User: The target is a putative pre-16S rRNA nuclease from Pseudomonadota: MLLAFDFGYQRIGVATGNLLTGTATPLGAMESAGEPPWNLLDRSIEEWRPGRLLVGIPGGAGAADVATGARDFAAALKRRYGLPVVTTDEQLTSRAAESRLREARASGQMTRRVNKGDIDSHAACIIAEQWMGGPA

The starting nanobody, numbered sequentially along its chain: QVQLQESGGGLVQAGGSLRLSCAASGSIRSPYFLDWDRQAPGKQRELVATIFRSGRTKYADSVKGRFTISRDNAKNTVYLQMNSLKPEDTAVYYCNAYILGESGTFRQYWGQGTQVTVSS

Predicted starting complex, target first:
């Protein structure tokens, strides 16, 4: 099992990934207030007992500051938990997550409103899926 | 808005039992996990028991075998069954949880506490 993170300075999207099935499950978003939400992260590690952590690194123009923050977050995770941490270059995962949620609502698979935490956690799902060799 | 409300505290003789409840109300998508903590006068707050979203549980060594945490998802309520109570269990008991709210983000919530007093 892994935990995947969509890093942002205001919110961090979280998902589990099951390496046996190749499936990812959104867990919601954690609020960040100037530093990683270590209390909630500690409890997530304790709950899911992941063998690996995964952090998406945003690319593209204008993303350099957030990418630096994401790499710093990945290093902090390694330092705190001593688990393998993989960084992966991802572009437009928030747009892909938003598109998937809009499609799910249009088809009736999801009836509730789409909020920022939904987008963030589904972006983390996409990061996990791509790492595990999920859908093309 | 989410609120946690404890109940079930009181005065009990040593060897007795109490059942604490922590009821969650408001717009809740899903509880992440819930802790029962306690704090005796002049002492630091102590984690007593945890129930995770998966249903897995964890207990402090001082209460293992005597306390049982459980959840009723239909009622959004978590229970702490406390058996074989001892005077050293006297404390204010707090529930707290990280709960996924309407925005899709987790926030931590605390109850106001309920007093448990165990007389010798």
């Amino acid at each position: 099992m892994l935990l995947a993170f969509d890093f942002g300075y205001q919110r961090i999207g979280v998902a589990t990934g099951n390496l046996l099935t190749g499936t990812a499950t959104p867990l919601g978003a954690m609020e960040s207030a100037g530093e990683p939400p270590w209390n909630l992260l500690d409890r997530s590690i304790e709950e899911w007992r992941p063998g690996r952590l995964l952090v998406g690194i945003p690319g593209g123009a204008g993303a350099a500051d957030v990418a630096t923050g994401a790499r710093d977050f990945a290093a902090a995770l390694k330092r705190r938990y001593g688990l393998p941490v993989v960084t992966t270059d991802e572009q437009l995962t928030s747009r892909a997550a938003e598109s998937r949620l809009r499609e799910a609502r249009a088809s009736g698979q999801m009836t509730r409103r789409v909020n920022k935490g939904d987008i963030d956690s589904h972006a983390a799902c996409i990061i996990a899926e791509q790492w595990m060799g999920g859908p093309a | 808005q989410v609120q946690l409300q404890e109940s079930g505290g009181g005065l009990v003789q040593a060897g007795g039992s109490l059942r604490l409840s922590c009821a969650a109300s408001g717009s809740i998508r899903s509880p992440y996990f819930l802790d029962w903590d306690r704090q005796a006068p002049g002492k630091q707050r102590e984690l007593v028991a945890t129930i995770f979203r998966s249903g897995r549980t964890k207990y402090a060594d001082s209460v293992k075998g005597r306390f049982t945490i459980s959840r009723d998802n239909a009622k959004n309520t978590v229970y702490l069954q406390m058996n074989s109570l001892k005077p050293e269990d006297t404390a204010v008991y707090y529930c707290n949880a990280y709960i996924l709210g309407e925005s899709g983000t987790f926030r931590q919530y605390w109850g106001q506490g309920t007093q448990v007093t165990v007389s010798s």

Model: All structures here are modeled, so every effect on binding is a prediction rather than a measurement.

User: The binder's Thr105, in CDR3, rests against target Ala29. Can T105I be regarded as beneficial for engaging the target?

Model: Yes, it is predicted to be beneficial, and becomes the current lead. Ile105 packs against target Glu31, although binder Phe106 loses contact with target Leu27 and Gly28. The larger nonpolar side chain probably covers this strand better.

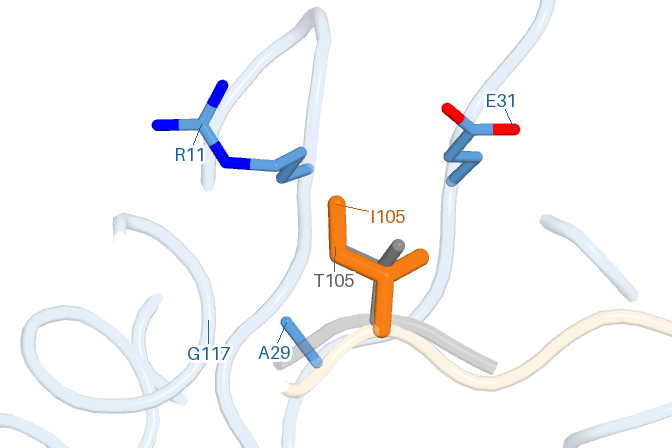
T105I near target Arg11, Ala29, Glu31 and Gly117, with the old side chain gray, the new one orange and the target blue. These views use one predicted model apiece and draw its polar contacts as dashes; some don't hold up in repeat predictions, and the text doesn't count them.

User: Next door, Phe106 keeps a backbone hydrogen bond to target Ala29. Is F106I neutral for binding?

Model: No, it's predicted to help, and is carried forward. Ile106 keeps that bond and packs on target Gly28. A β-branched residue may suit this strand-like pairing.

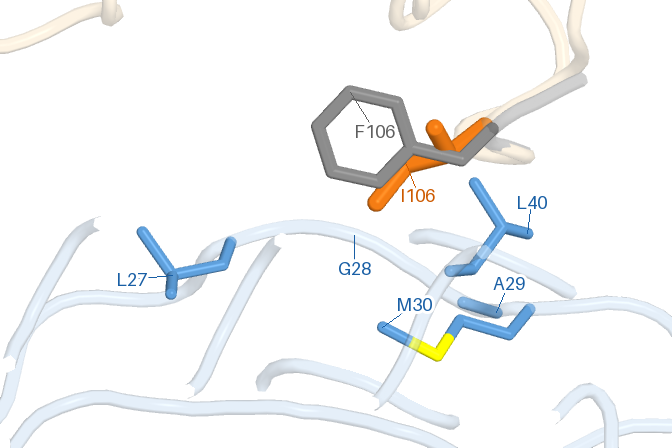
F106I with target Leu27, Gly28, Ala29, Met30 and Leu40.

User: In CDR3, Ser103 bonds backbone to backbone with target Gly117, while Gln108 has no steady contact. Is S103R with Q108P an improvement or a regression?

Model: Neither; it is predicted to perform on par, so the lead stands. Arg103 keeps the bond and touches target Asn115, and Pro108 stays off the target. A main-chain bond plausibly tolerates different side chains.

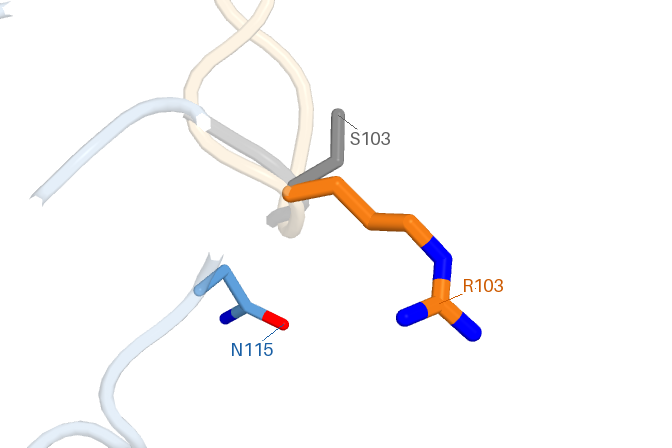
S103R beside target Asn115.

User: The binder's Arg29, in CDR1, lies against target Arg112 and forms a salt bridge with Asp118. Its Arg107, in CDR3, bridges to target Glu31. Does R29H with R107E reduce affinity?

Model: Yes, predicted affinity falls, and the variant is dropped. His29 still touches target Arg112, but Glu107 disengages. Losing both salt bridges is the likely cause, though their shares can't be separated.

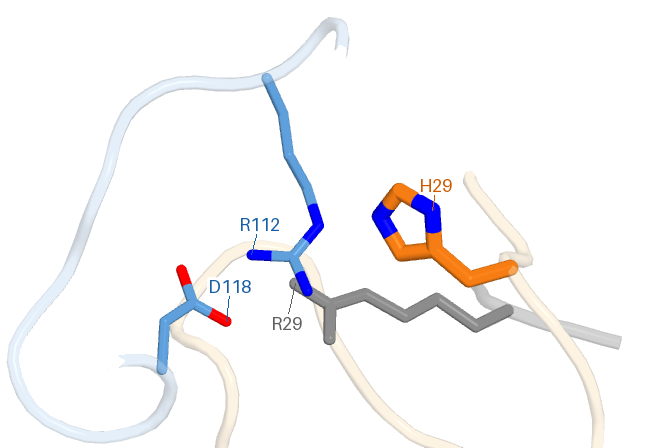
R29H with target Arg112 and Asp118.

User: Arg53, in CDR2, meets target Glu47 through packing, a salt bridge and a backbone hydrogen bond. How does R53K affect the bound state?

Model: Its predicted stability is essentially unaltered, and the lead stays. Lys53 retains only the backbone bond, suggesting that the salt bridge contributes little.

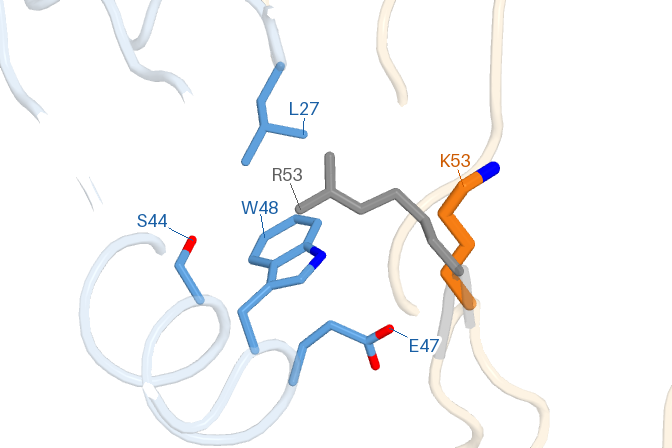
R53K with target Leu27, Ser44, Glu47 and Trp48.

User: Phe33, in CDR1, packs on target Arg43 and Glu47. Does F33L, together with R53K at that Glu47 contact, sacrifice binding strength?

Model: No, predicted strength improves, and both mutations enter the lead. Leu33 touches only target Arg43, Lys53 packs on Glu47, and binder Ile106 gains target Met30. Since R53K alone is neutral, F33L or the pairing probably matters, but the contacts don't clearly explain why.

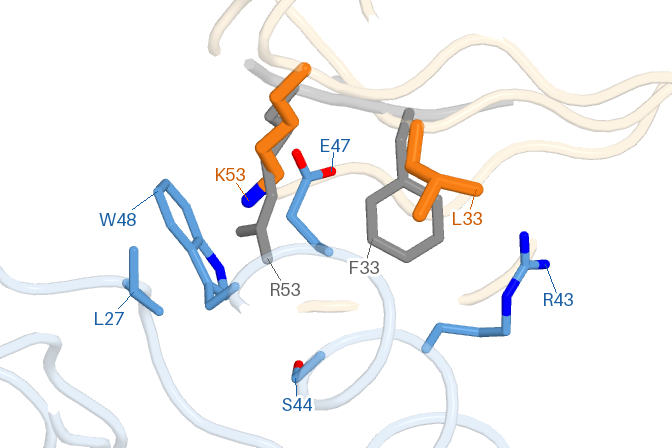
R53K and F33L with target Leu27, Arg43, Ser44, Glu47 and Trp48.

User: Phe52, in CDR2, lies across target Glu46 and Glu47. Can F52L be regarded as beneficial?

Model: No, it is predicted to be strongly detrimental and is set aside. Leu52 reaches only Glu47, and binder Lys53 and Arg56 each lose a contact with that residue. In this setting, the smaller side chain seems to leave the helix poorly covered.

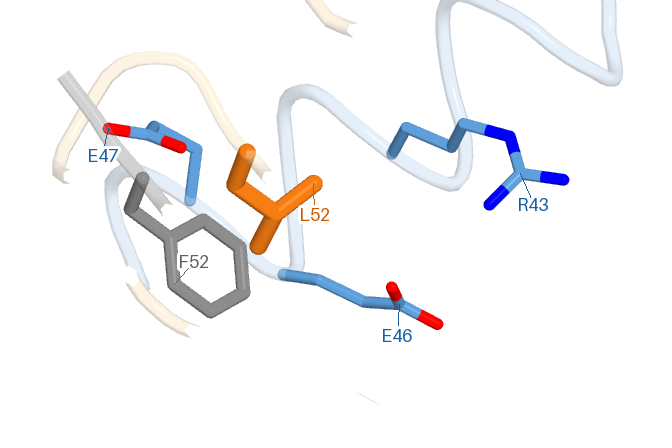
F52L with target Arg43, Glu46 and Glu47.

User: Binder Leu33 touches target Arg43, Lys53 touches Glu47, and Ile105 now touches Arg11 and Glu31. Is reverting them with L33F, K53R and I105T neutral?

Model: No, it's highly detrimental in the model, so the lead holds. Arg53 regains its salt bridge, but Thr105 misses target Arg11 and binder Ile106 leaves target Met30. This fits the earlier gains and suggests that packing outweighs that bridge.

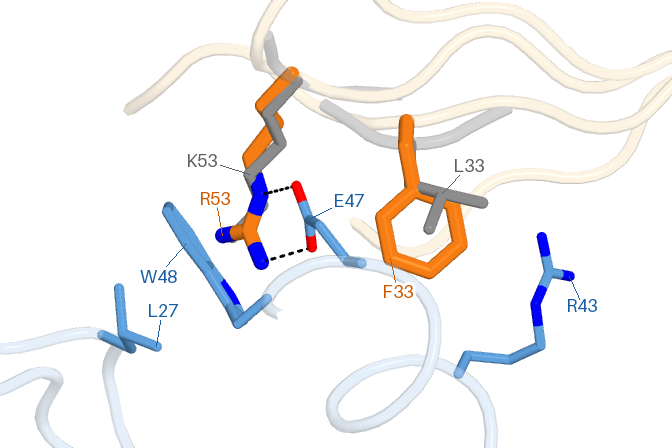
K53R and L33F with target Leu27, Arg43, Glu47 and Trp48.

User: Binder Leu33 sits on target Arg43, Phe52 on Glu46 and Glu47, and Ser103 bonds to Gly117. Is L33R, F52A and S103T an improvement or a regression?

Model: A large predicted regression, which is not kept. Arg33 bridges to target Glu46 but sits close to the like-charged Arg43, Ala52 only grazes Glu47, and Thr103 keeps its bond. Repulsion and lost packing may both contribute.

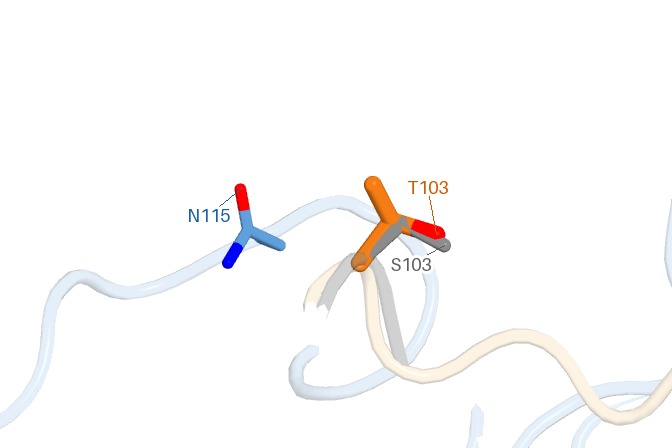
S103T beside target Asn115.

User: Binder Phe52 covers those two glutamates, Leu100 in CDR3 brushes target Leu27 and Gly28, and Arg107 pairs with target Glu31. Does F52L with L100W and R107V reduce affinity?

Model: Yes, predicted affinity drops sharply, and the lead is unchanged. Trp100 packs on target Pro26, Leu27 and Gly28, but Leu52 loses Glu46 and Val107 makes no lasting contact. F52L alone is already costly, so the other two are hard to judge.

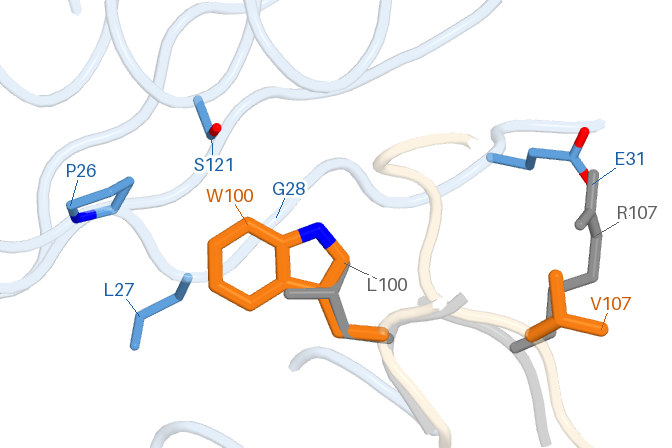
L100W and R107V with target Pro26, Leu27, Gly28, Glu31 and Ser121.

User: Binder Lys53 packs on target Glu47 and holds it by a backbone hydrogen bond. What does K53V do to the bound state?

Model: It leaves the modeled stability about the same, so Lys53 stays. Val53 keeps both contacts and adds target Trp48. Positive charge appears dispensable here.

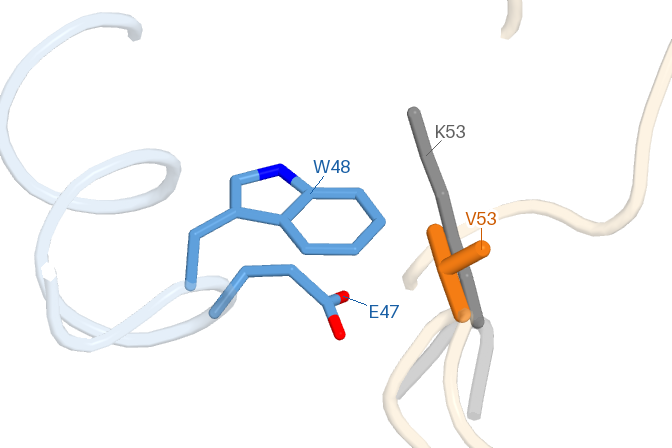
K53V with target Glu47 and Trp48.

User: Binder Arg29 pairs with target Asp118 beside Arg112. In CDR2, Ser54 skims target Glu47, and Lys58 bridges to Glu46 near Arg43. Do R29E, S54H and K58H together sacrifice binding strength?

Model: Yes, predicted strength suffers badly, and the variant is discarded. The model finds no reliable bound arrangement, so new contacts can't be described. Removing two positive charges that face acidic residues is a plausible cause.

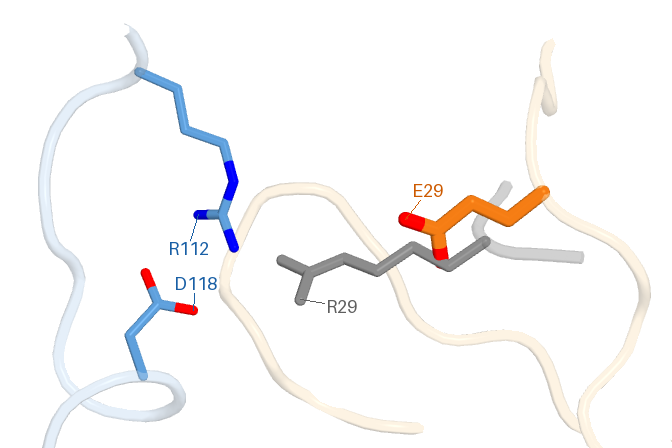
R29E with target Arg112 and Asp118.

User: In the binder, Pro31 of CDR1 has no steady contact, Leu33 touches target Arg43, and Phe52 covers Glu46 and Glu47. Can P31L with L33Y and F52L be regarded as beneficial?

Model: Yes, the predictions favor it, and it becomes the current lead. Tyr33 packs on target Leu40, Arg43, Ser44 and Glu47 and hydrogen-bonds to Ser44. Leu52 now spans Arg43, Glu46 and Glu47, while Leu31 stays off the target. Perhaps tyrosine and the smaller leucine fit the helix together, though no mutation is isolated here.

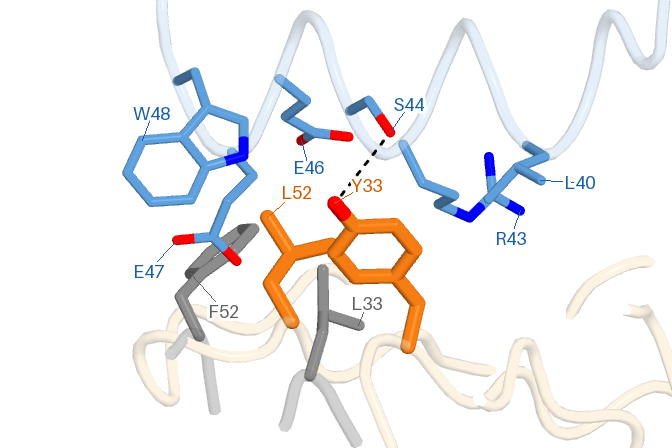
L33Y and F52L with target Leu40, Arg43, Ser44, Glu46, Glu47 and Trp48.

User: Arg56, in CDR2, hydrogen-bonds to the backbone of target Glu46, close to the like-charged Arg49. Is R56Q neutral?

Model: Yes, neutral as modeled, and it isn't adopted. Gln56 bonds to target Arg49 instead. Relief from repulsion and the new bond may simply offset the lost one.

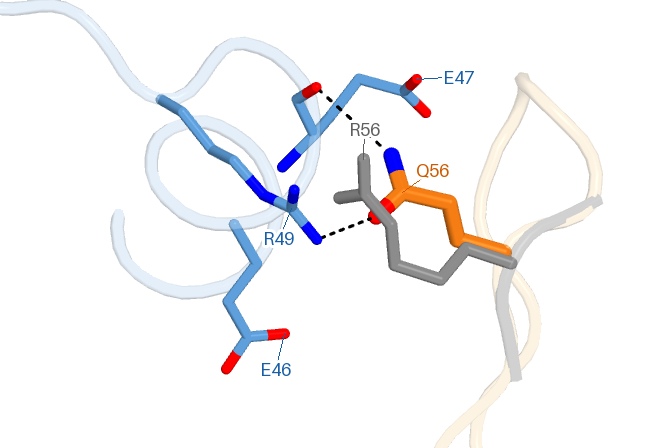
R56Q with target Glu46, Glu47 and Arg49.

User: Binder Ser103 still has its backbone bond to target Gly117. Is S103T alone an improvement or a regression?

Model: Neither; it is expected to match the lead, which stays. Thr103 keeps the bond and touches target Asn115, again suggesting that the main chain does the work.

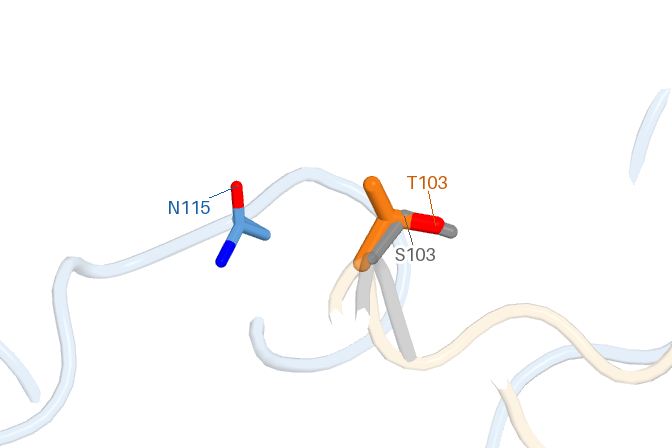
S103T next to target Asn115.

User: Binder Tyr33 contacts target Leu40, Arg43, Ser44 and Glu47. Does Y33Q reduce affinity?

Model: Yes, it greatly reduces predicted affinity, so tyrosine remains. Gln33 touches only Arg43. It apparently can't replace the ring's broad packing or the hydroxyl's bond to Ser44.

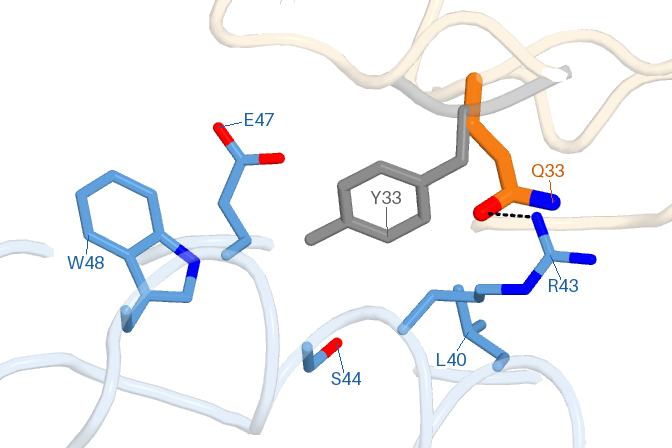
Y33Q with target Leu40, Arg43, Ser44, Glu47 and Trp48.

User: Binder Asp35, in CDR1, bridges to target Arg43. In CDR3, Tyr98 packs on target Asn39 and Leu40, and Ile105 on Arg11 and Glu31. How do D35G, Y98F and I105D affect the bound state?

Model: It is strongly destabilized in the model, and none is kept. Gly35 loses the bridge, Phe98 preserves its packing, and Asp105 trades packing for a salt bridge with target Arg11. Positions 35 and 105 are the likelier causes, though neither is isolated.

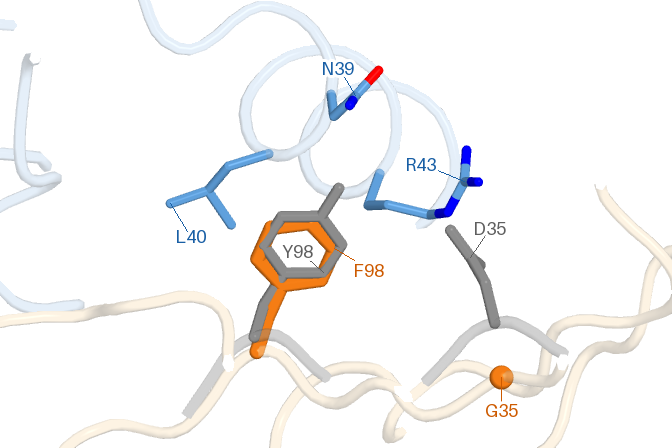
Y98F and D35G with target Asn39, Leu40 and Arg43.

User: Binder Tyr33 lies along the target helix from Leu40 to Glu47. Does Y33D sacrifice binding strength?

Model: Yes, much predicted strength is lost, and the lead stands. Asp33 bridges to target Arg43 but sits near the negative Glu47, and binder Leu52 loses Arg43. One ion pair seems a poor substitute for the ring.

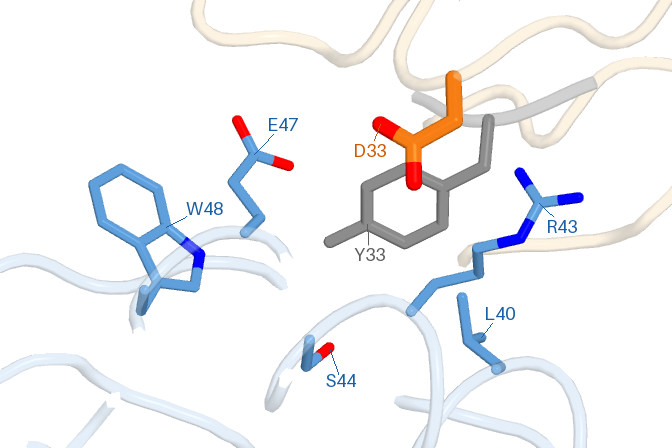
Y33D with target Leu40, Arg43, Ser44, Glu47 and Trp48.

User: Which design is best overall?

Model: It carries P31L, F33Y, F52L, R53K, T105I and F106I, and is predicted to bind far better than the start, with a confidently modeled interface: QVQLQESGGGLVQAGGSLRLSCAASGSIRSLYYLDWDRQAPGKQRELVATILKSGRTKYADSVKGRFTISRDNAKNTVYLQMNSLKPEDTAVYYCNAYILGESGIIRQYWGQGTQVTVSS

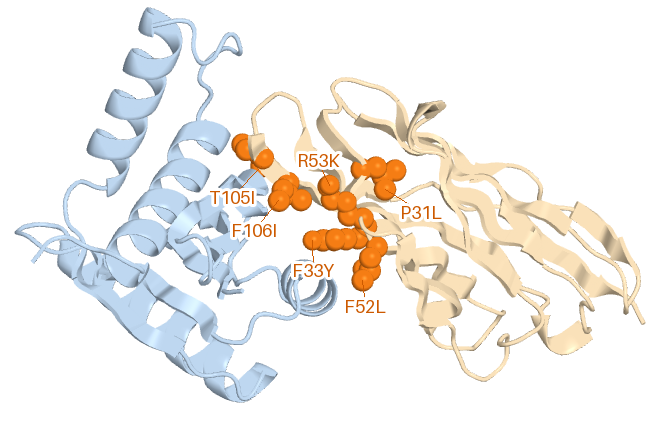
The final complex, with the target pale blue, the binder pale orange and the changed side chains as orange spheres.

User: What does this target want from a binder?

Model: The predictions favor close packing on two surfaces. Against the target's Leu40 to Glu47 helix, they favor tyrosine at binder position 33, with Leu52 alongside. Leucine at 52 fares poorly when 33 is also leucine. Along the target's Gly28 to Glu31 strand, they favor isoleucines at binder positions 105 and 106, with backbone bonds from 104 and 106.

The binder's salt bridges look worth keeping, although they are only changed in combinations: Arg29 to target Asp118, Asp35 to Arg43, Lys58 to Glu46 and Arg107 to Glu31. Binder positions 53, 56 and 103 tolerate the substitutions tried. The predictions argue against glutamine or charged residues at 33, and against giving up packing to gain a salt bridge.